# Substitutions in a Two-Helix Binding Surface Against a Collinsella Nucleotidyltransferase Family Protein

## The chemical problem

The site considered here poses two demands at once. Its centre is greasy, built from aliphatic, aromatic and proline side chains, while its margins carry several acidic residues. A binder must therefore bury hydrophobic groups in the middle and place positive charge around them, without letting either kind of side chain stray into the other's territory. The target is a nucleotidyltransferase family protein from Collinsella, and the binder is a minibinder of 66 residues. All structures and outcomes below were computed from models; none was measured in an experiment.

Target sequence: MGCVIMASGTGSRFAAALGVAGGDEPSNKLFEELGASTVLGTTIDSVPPCYDVVVSTRWPAAAMVAEQHGTRFALHCGPQRSDSVRAGLGEGLGRDWQGCLFLPGDQPLVSRESFERLAEAFWRGPQYIHRLGWKGHPGSPVLFPARCFSDLMKLEGADGGSAVLRREGLPVKIVEAVSRAELLDIDVPDDLDVARAQLSGAVVLERESKEGRAS

Starting design: MKDYEEFLKLFMEVYSEFKEEFRKLRNPKQLKAFIKLFEKGMQEAGSLTEEEFKKKFKKELKKIIQ

Computed backbone of the complex, before any changes:
Amino acid sequence: MGCVIMASGTGSRFAAALGVAGGDEPSNKLFEELGASTVLGTTIDSVPPCYDVVVSTRWPAAAMVAEQHGTRFALHCGPQRSDSVRAGLGEGLGRDWQGCLFLPGDQPLVSRESFERLAEAFWRGPQYIHRLGWKGHPGSPVLFPARCFSDLMKLEGADGGSAVLRREGLPVKIVEAVSRAELLDIDVPDDLDVARAQLSGAVVLERESKEGRAS
Amino acid sequence: MKDYEEFLKLFMEVYSEFKEEFRKLRNPKQLKAFIKLFEKGMQEAGSLTEEEFKKKFKKELKKIIQ
Repeated sequence: MGCVIMASGTGSRFAAALGVAGGDEPSNKLFEELGASTVLGTTIDSVPPCYDVVVSTRWPAAAMVAEQHGTRFALHCGPQRSDSVRAGLGEGLGRDWQGCLFLPGDQPLVSRESFERLAEAFWRGPQYIHRLGWKGHPGSPVLFPARCFSDLMKLEGADGGSAVLRREGLPVKIVEAVSRAELLDIDVPDDLDVARAQLSGAVVLERESKEGRAS
Repeated sequence: MKDYEEFLKLFMEVYSEFKEEFRKLRNPKQLKAFIKLFEKGMQEAGSLTEEEFKKKFKKELKKIIQ
């Protein structure tokens, strides 16, 4: 079972230098501190060993985070989401991946239980696409069976896995998350504050539970 | 596009040669400093040999991980 962590994001700032060396300041959301690591590093560490993990990115800094966490990476030049899908999935084509989970690099709160439930649901129904959701609302990550790999490799432009999801006749199953927080992706500074609160919740609740009432 | 491809090729050469130094980058501030160092290095790459670039880059990286 593969897992491609999508780590080329934060669009508008990436184009600022016309691709002159990646790693602009806006892409720093993946490199912001979260727990003992970065947002991306925390996301990498959240994935259990039953997944063969690859970080797909156009940024050397993300590749270095993957290396620091003992995880393979796929570097790509192209600026489009389809380039990132292709690069990451390409690392699995010589490996016996029966399916591939696509996980946003900015989604650090998915639980081990939810990753394992996604894999279990896949093995019970390997003909389906499986995705994490909350109370029937679908989200990320999304687990594609190998029969989707050709369509995923053929994506163009800004298209990502959502284009394959919208394909007529493909059956999709929702796997319920343990909590709503698991579906949080880090897009703005407020999201990072929420993620930090969630990760420190058990410890903070024992020491400083009364401070959080004003949010 | 092909300029960025050349940058990534050089990054992979540096990465493979300085793997242990890369493993010492521990926090977001050091990581951001490395990113800026590598961007500056790419801009200078045309005026240096690969050996001169790698020596300069390694020296600057050591300052960052200090």

On the target, Phe31, Pro60, Ala61, Met64, Val65, Phe73 and Leu75 supply most of the hydrophobic surface, and Glu25, Glu32, Glu33 and Glu67 supply the negative charge. The starting design met them with its first two helices. Each trial below altered the working design, meaning the best predicted design up to that point.

## Trial 1: F7A + K32E

Two substitutions were made together. Phe7, in helix 1, only grazed the target's Pro60, whereas Lys32, in helix 2, formed a salt bridge with the target's Glu32. The pair is predicted to impair binding, and the starting design remained the working design. The model gave no trustworthy pose for the variant, so its new contacts cannot be described. A likely contributor is the reversed charge at position 32, which would set one glutamate against another, but the share of F7A is unknown.

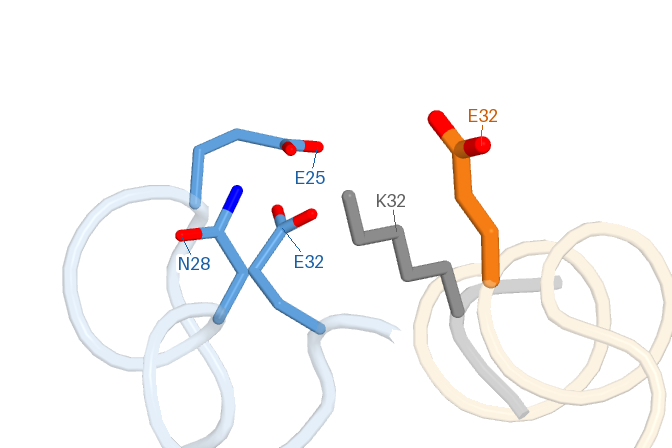
Close-up of K32E laid onto the earlier design's pose, with the old side chain in gray, the new one in orange and target residues Glu25, Asn28 and Glu32 in blue. These views use one predicted model apiece and draw its polar contacts as dashes; the text counts only contacts that most of the models share.

## Trial 2: Y15F + L31P

Tyr15, in helix 1, hydrogen-bonded to the target's Glu67 and packed against Glu67 and Phe73. Leu31, in helix 2, lay against the target's Phe31 and Val65. With both replaced, predicted binding was improved, and Y15F and L31P were carried forward. Phe15 now packed on the target's Met64 and Glu67, while Pro31 kept the contacts of the leucine. The whole pose shifted: binder Arg26 gained a salt bridge with target Asp45, and Tyr4 lost its hydrogen bond to the backbone of target Arg58. The less polar Phe15 probably suits Met64, though the trial does not separate the two substitutions.

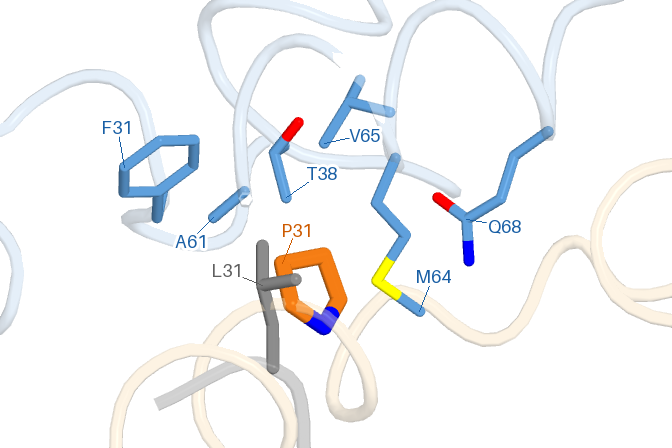
Close-up of L31P with target residues Phe31, Thr38, Ala61, Met64, Val65 and Gln68.

## Trial 3: E5Y + R23P

Glu5, near the start of helix 1, packed on the target's Cys77. Arg23, towards the end of that helix, held a salt bridge with the target's Glu67. The double variant is far less likely to bind, by the model, and the working design was unchanged. No reliable placement was obtained for it. Proline carries no charge to pair with Glu67, which may account for part of the loss; the effect of Tyr5 cannot be judged separately.

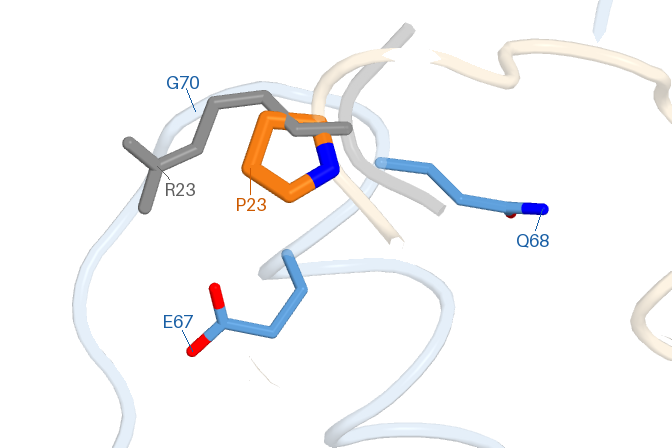
Close-up of R23P with target residues Glu67, Gln68 and Gly70.

## Trial 4: R23D + L25A + R26L

This trial changed the end of helix 1 and the loop after it. Arg23 paired with the target's Glu67, Leu25 made slight contact with Gln68, and Arg26 formed a salt bridge with Asp45 while packing on His69. The triple substitution is predicted to be severely harmful, and it was not adopted. Again the model settled on no dependable pose. Asp23 would bring negative charge towards the acidic Glu67, a plausible source of repulsion, but the three changes remain entangled.

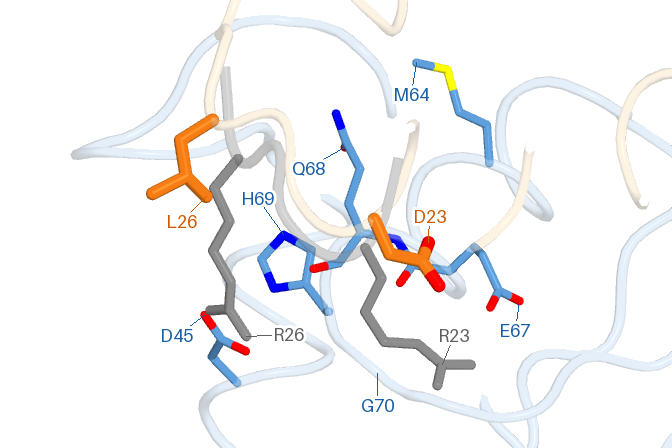
Close-up of R26L and R23D laid onto the earlier design's pose, with target residues Asp45, Met64, Glu67, Gln68, His69 and Gly70.

## Trial 5: R23Q

Here position 23 was tested alone, with the salt bridge between Arg23 and the target's Glu67 again at stake. Predicted binding was reduced, so Arg23 stayed. Gln23 still reached Glu67 through a hydrogen bond. The likely reason for the loss is that a neutral side chain cannot replace the attraction between opposite charges.

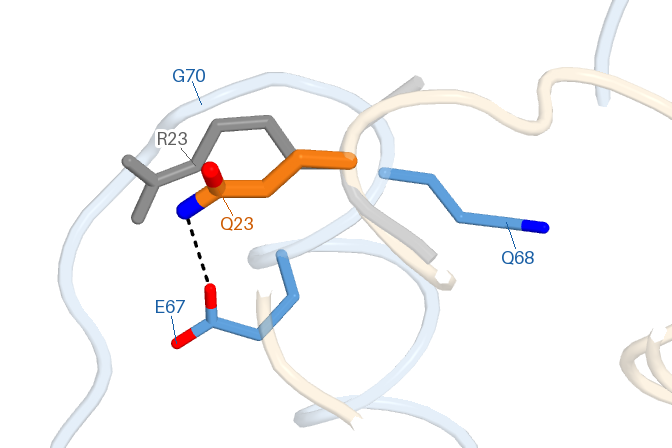
Close-up of R23Q with target residues Glu67, Gln68 and Gly70.

## Trial 6: L8M + E39F

Leu8, in helix 1, packed on the target's Leu75, and Glu39, in helix 2, packed on Pro26. Changing both is expected to hurt binding badly, and neither substitution was kept. Yet Met8 touched the target's Pro60, Leu75 and Cys77, and Phe39 reached Asp24, Glu25 and Trp59. The backbone hydrogen bond from binder Asn27 to target Gln68 disappeared. These broader contacts do not explain so large a loss, although a hydrophobic ring beside two acidic residues may have been a poor match.

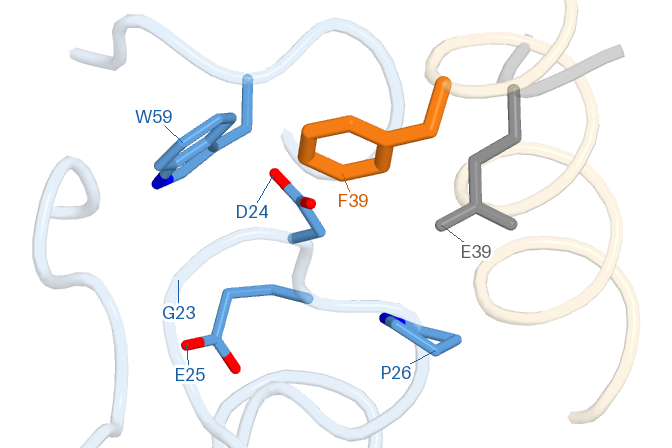
Close-up of E39F with target residues Gly23, Asp24, Glu25, Pro26 and Trp59.

## Trial 7: I35Y

Ile35, in the middle of helix 2, packed on the target's Glu25, Pro26, Phe31 and Ala61. Its replacement by tyrosine is predicted to improve binding, and I35Y joined the working design. Tyr35 packed on the target's Pro26, Ser27, Asn28, Phe31, Trp59 and Ala61. Elsewhere, Tyr4 regained its hydrogen bond to the backbone of Arg58, while Asn27 lost its own to Gln68. The larger aromatic side chain probably covers this mixed aromatic and polar surface better than isoleucine did.

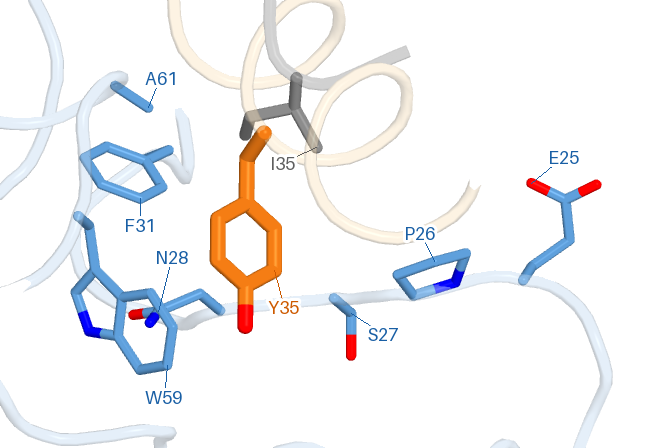
Close-up of I35Y with target residues Glu25, Pro26, Ser27, Asn28, Phe31, Trp59 and Ala61.

## Trial 8: L8E

Leu8 now packed on the target's Pro60, Leu75 and Cys77. Glutamate in its place is predicted to be strongly harmful, and Leu8 was retained. Glu8 kept only the contact with Cys77, and Tyr4 no longer packed on Arg58. A charged side chain is likely to be costly against such a hydrophobic patch.

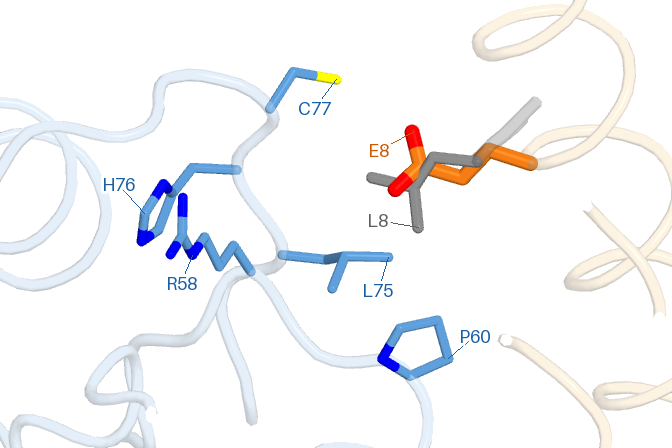
Close-up of L8E with target residues Arg58, Pro60, Leu75, His76 and Cys77.

## Trial 9: F38L

Phe38, in helix 2, lay across the target's Trp59 and Pro60. With leucine there the design is less likely to bind, by the model, and Phe38 was kept. Leu38 still packed on Pro60 but lost Trp59. Binder Met12 also lost its contact with Pro60. The smaller, non-aromatic side chain probably fills less of the space beside the tryptophan.

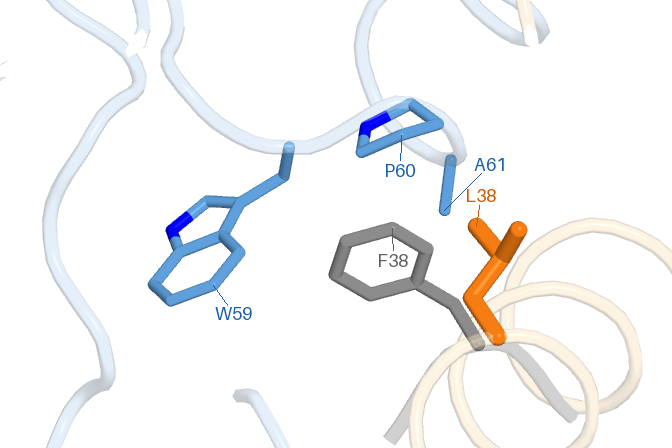
Close-up of F38L with target residues Trp59, Pro60 and Ala61.

## Trial 10: Y4F + F22I + Y35R

Tyr4 hydrogen-bonded to the backbone of the target's Arg58 and packed on Arg58 and Cys77. Phe22, also in helix 1, packed on Met64 and Glu67, and Tyr35 covered the surface described in Trial 7. Predicted binding was greatly reduced by the three substitutions together, and none was carried forward. Phe4 kept its packing without the hydrogen bond, Ile22 made only slight contact with Met64 and Gln68, and Arg35 packed on Phe14 and Phe31. The exchange of an aromatic side chain for a charged one at position 35 may have mattered most, but this was not isolated.

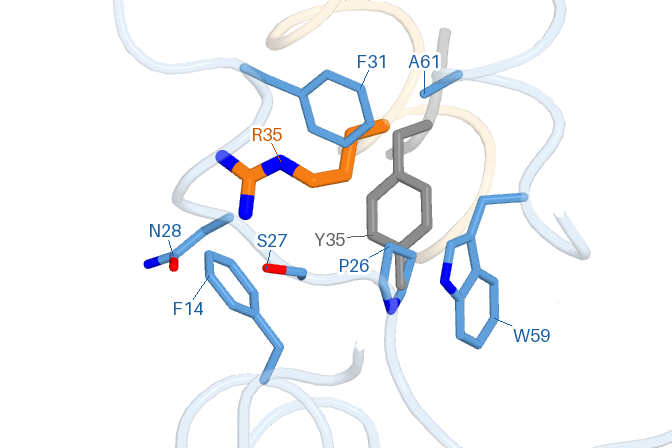
Close-up of Y35R with target residues Phe14, Pro26, Ser27, Asn28, Phe31, Trp59 and Ala61.

## Trial 11: Y35H

The same Tyr35, with its contacts from the target's Pro26 to Ala61, was next replaced by histidine alone. Predicted binding was essentially unchanged, and the working design kept Tyr35. His35 packed on the target's Phe31, Trp59 and Ala61, but not on Pro26, Ser27 or Asn28. Its aromatic character may be what preserved the result.

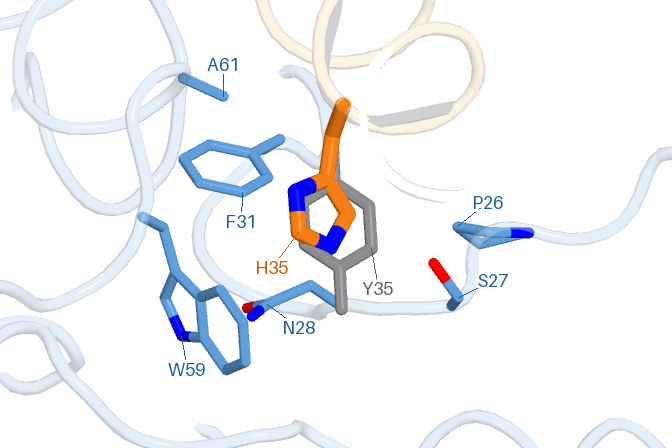
Close-up of Y35H with target residues Pro26, Ser27, Asn28, Phe31, Trp59 and Ala61.

## Trial 12: F22I + E39H

Phe22 packed on the target's Met64 and Glu67, and Glu39 on Pro26. The two replacements together are predicted to be helpful, and both entered the working design. Ile22 retained Met64 but not Glu67, while His39 still packed on Pro26. The contacts do not account for the gain, and it cannot be assigned to either substitution.

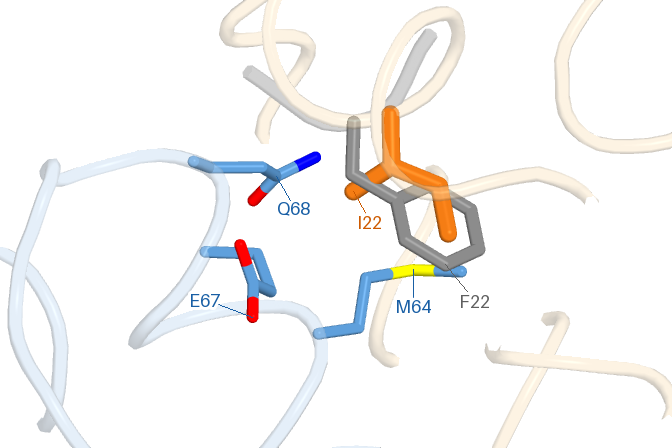
Close-up of F22I with target residues Met64, Glu67 and Gln68.

## Trial 13: Q43R

Gln43, further along helix 2, had no lasting contact with the target. Arginine at this position is predicted to be harmless but no better, and Gln43 was left in place. Arg43 just brushed the target's Asp24. The charges are complementary, but so slight a contact probably contributes little.

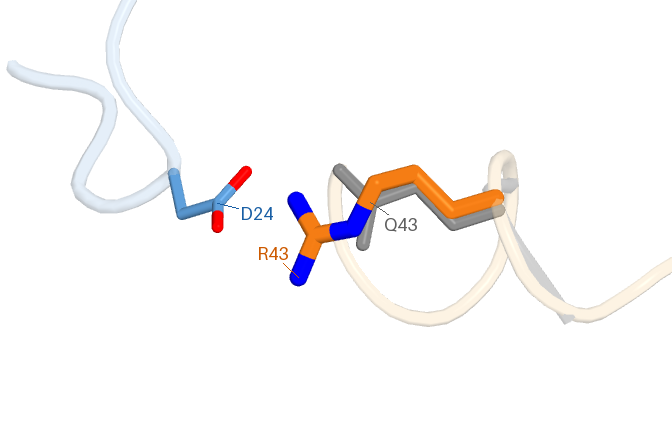
Close-up of Q43R with target residue Asp24.

## Trial 14: R23Q + K32I

This trial returned to two charged positions: Arg23, bridged to the target's Glu67, and Lys32, bridged to Glu32. Removing both charges is predicted to impair binding, and the working design stood. Gln23 hydrogen-bonded to Glu67, Ile32 packed on Phe31, and Ile22 gained contact with Glu67. Lost charge pairing is the probable cause, in keeping with R23Q alone, though the cost of K32I was not isolated.

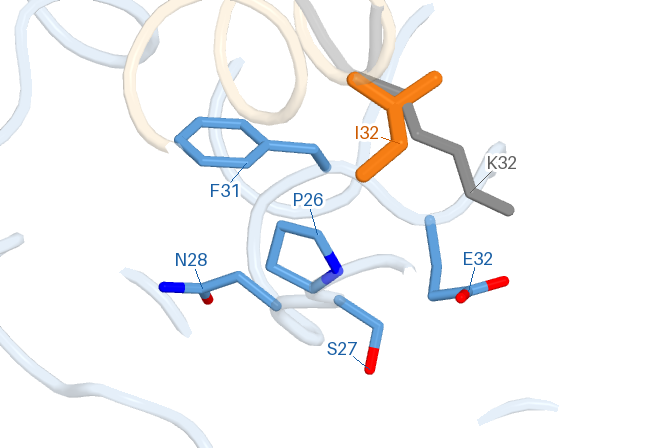
Close-up of K32I with target residues Pro26, Ser27, Asn28, Phe31 and Glu32.

## Trial 15: E5R + P31K

Glu5 packed on the target's Cys77, and Pro31 sat among Phe31, Thr38, Met64 and Val65. The double substitution is expected to hurt binding severely, and it was set aside. No pose could be relied upon. Lysine would place a charge in a largely hydrophobic setting, a reasonable suspicion that the accompanying E5R leaves unproven.

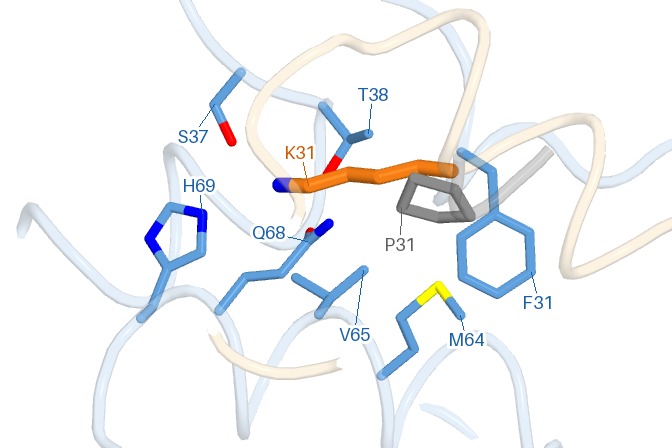
Close-up of P31K laid onto the earlier design's pose, with target residues Phe31, Ser37, Thr38, Met64, Val65, Gln68 and His69.

## Trial 16: K32R + K36R

Lys32 formed its salt bridge with the target's Glu32, and Lys36, one turn along helix 2, paired with Glu25 while packing on Glu25 and Pro26. Arginine at both positions left predicted binding much as it was, and the lysines were kept. Arg32 bridged both Glu32 and Glu33, and Arg36 repeated the contacts of Lys36. Leu8 lost its packing on Cys77. The preserved positive charge probably explains the similar result.

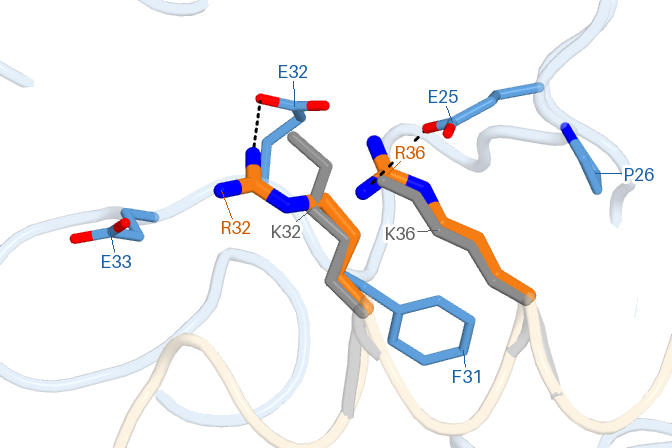
Close-up of K36R and K32R with target residues Glu25, Pro26, Phe31, Glu32 and Glu33.

## Trial 17: Y4E + N27H + L61V

Tyr4 held the backbone of the target's Arg58 by a hydrogen bond and packed on Arg58 and Cys77. Asn27, in the loop, and Leu61, in helix 3, made only slight contacts, with Gln68 and Met64 respectively. The combination is less likely to bind, by the model, and was not carried forward. Glu4 was left with faint contacts to Arg58 and Cys77, His27 resembled Asn27, and Val61 had no lasting contact. Binder Lys29 also lost its salt bridge with target Glu33. Loss of the aromatic ring at position 4 is a likely factor, but not an isolated one.

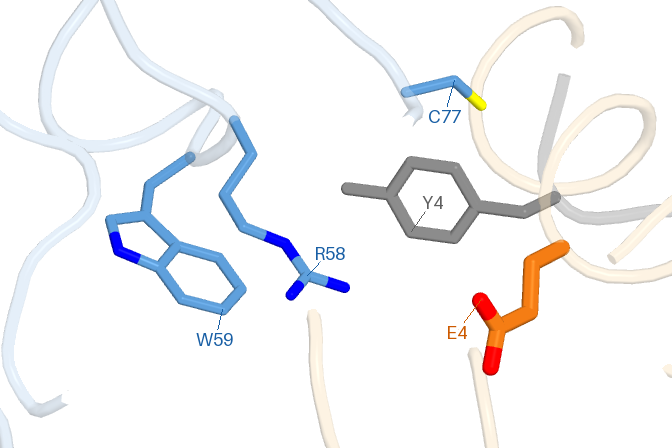
Close-up of Y4E with target residues Arg58, Trp59 and Cys77.

## Trial 18: Y4F + K19R + F34M

Tyr4 had the contacts just described. Lys19, in helix 1, packed on and bridged the target's Glu67, and Phe34, in helix 2, packed on Pro60, Ala61 and Met64. The three substitutions are predicted to improve binding together, and all were carried forward. Phe4 gave up the hydrogen bond but packed on Arg58, Trp59 and Cys77. Arg19 kept the salt bridge and added Phe73, and Met34 reproduced the contacts of Phe34. Arg26 lost its salt bridge with Asp45. Retained charge and hydrophobic character fit the result, but no single substitution can claim it.

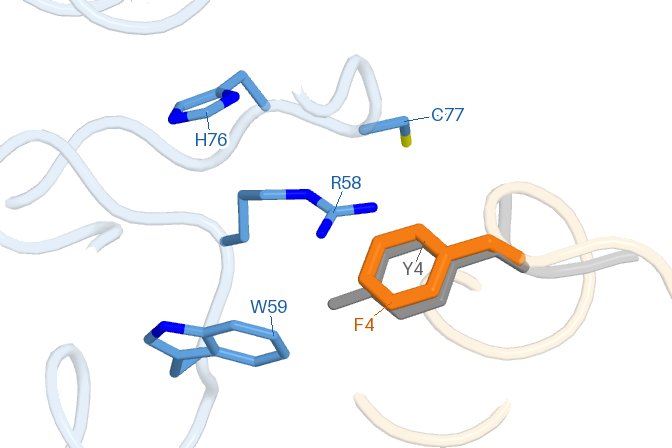
Close-up of Y4F with target residues Arg58, Trp59, His76 and Cys77.

## The resulting design

The working design after this trial was the best overall, and its predicted binding was far better than that of the starting design. It carried Y4F, Y15F, K19R, F22I, L31P, F34M, I35Y and E39H.

Final design: MKDFEEFLKLFMEVFSEFREEIRKLRNPKQPKAMYKLFHKGMQEAGSLTEEEFKKKFKKELKKIIQ

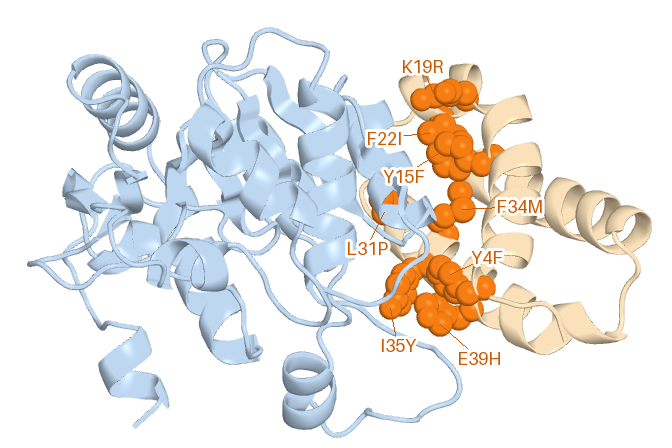
The whole final complex, with the target in pale blue, the binder in pale orange and the side chains that differ from the start shown as orange spheres.

## What this target wants from a binder

The predictions favor a hydrophobic core framed by positive charge. In helix 1, Leu8 served the patch of Pro60, Leu75 and Cys77, where glutamate alone was strongly unfavorable. In helix 2, Phe38 was preferred to leucine beside Trp59 and Pro60. Position 35 called for an aromatic side chain: tyrosine surpassed isoleucine and histidine matched it, while arginine appeared only in a losing combination.

Around that core, Arg23 was the best-supported charged residue, since glutamine alone weakened predicted binding even while bonded to Glu67. Positions 32 and 36 accepted lysine or arginine opposite Glu32 and Glu25, and Arg19 also paired with Glu67 in the final design. Placing acidic side chains near these glutamates is best avoided, although the charge reversals were tried only in combinations.

Other preferences are less certain. Phenylalanine at position 4 appeared in both a losing and a winning combination, so the hydrogen bond of Tyr4 did not prove essential. Proline at position 31, phenylalanine at 15, isoleucine at 22, methionine at 34 and histidine at 39 were all compatible with improvement, but their separate effects remain unknown. The predictions favor protecting the hydrophobic centre and its surrounding positive charges first, and testing these less certain positions one at a time.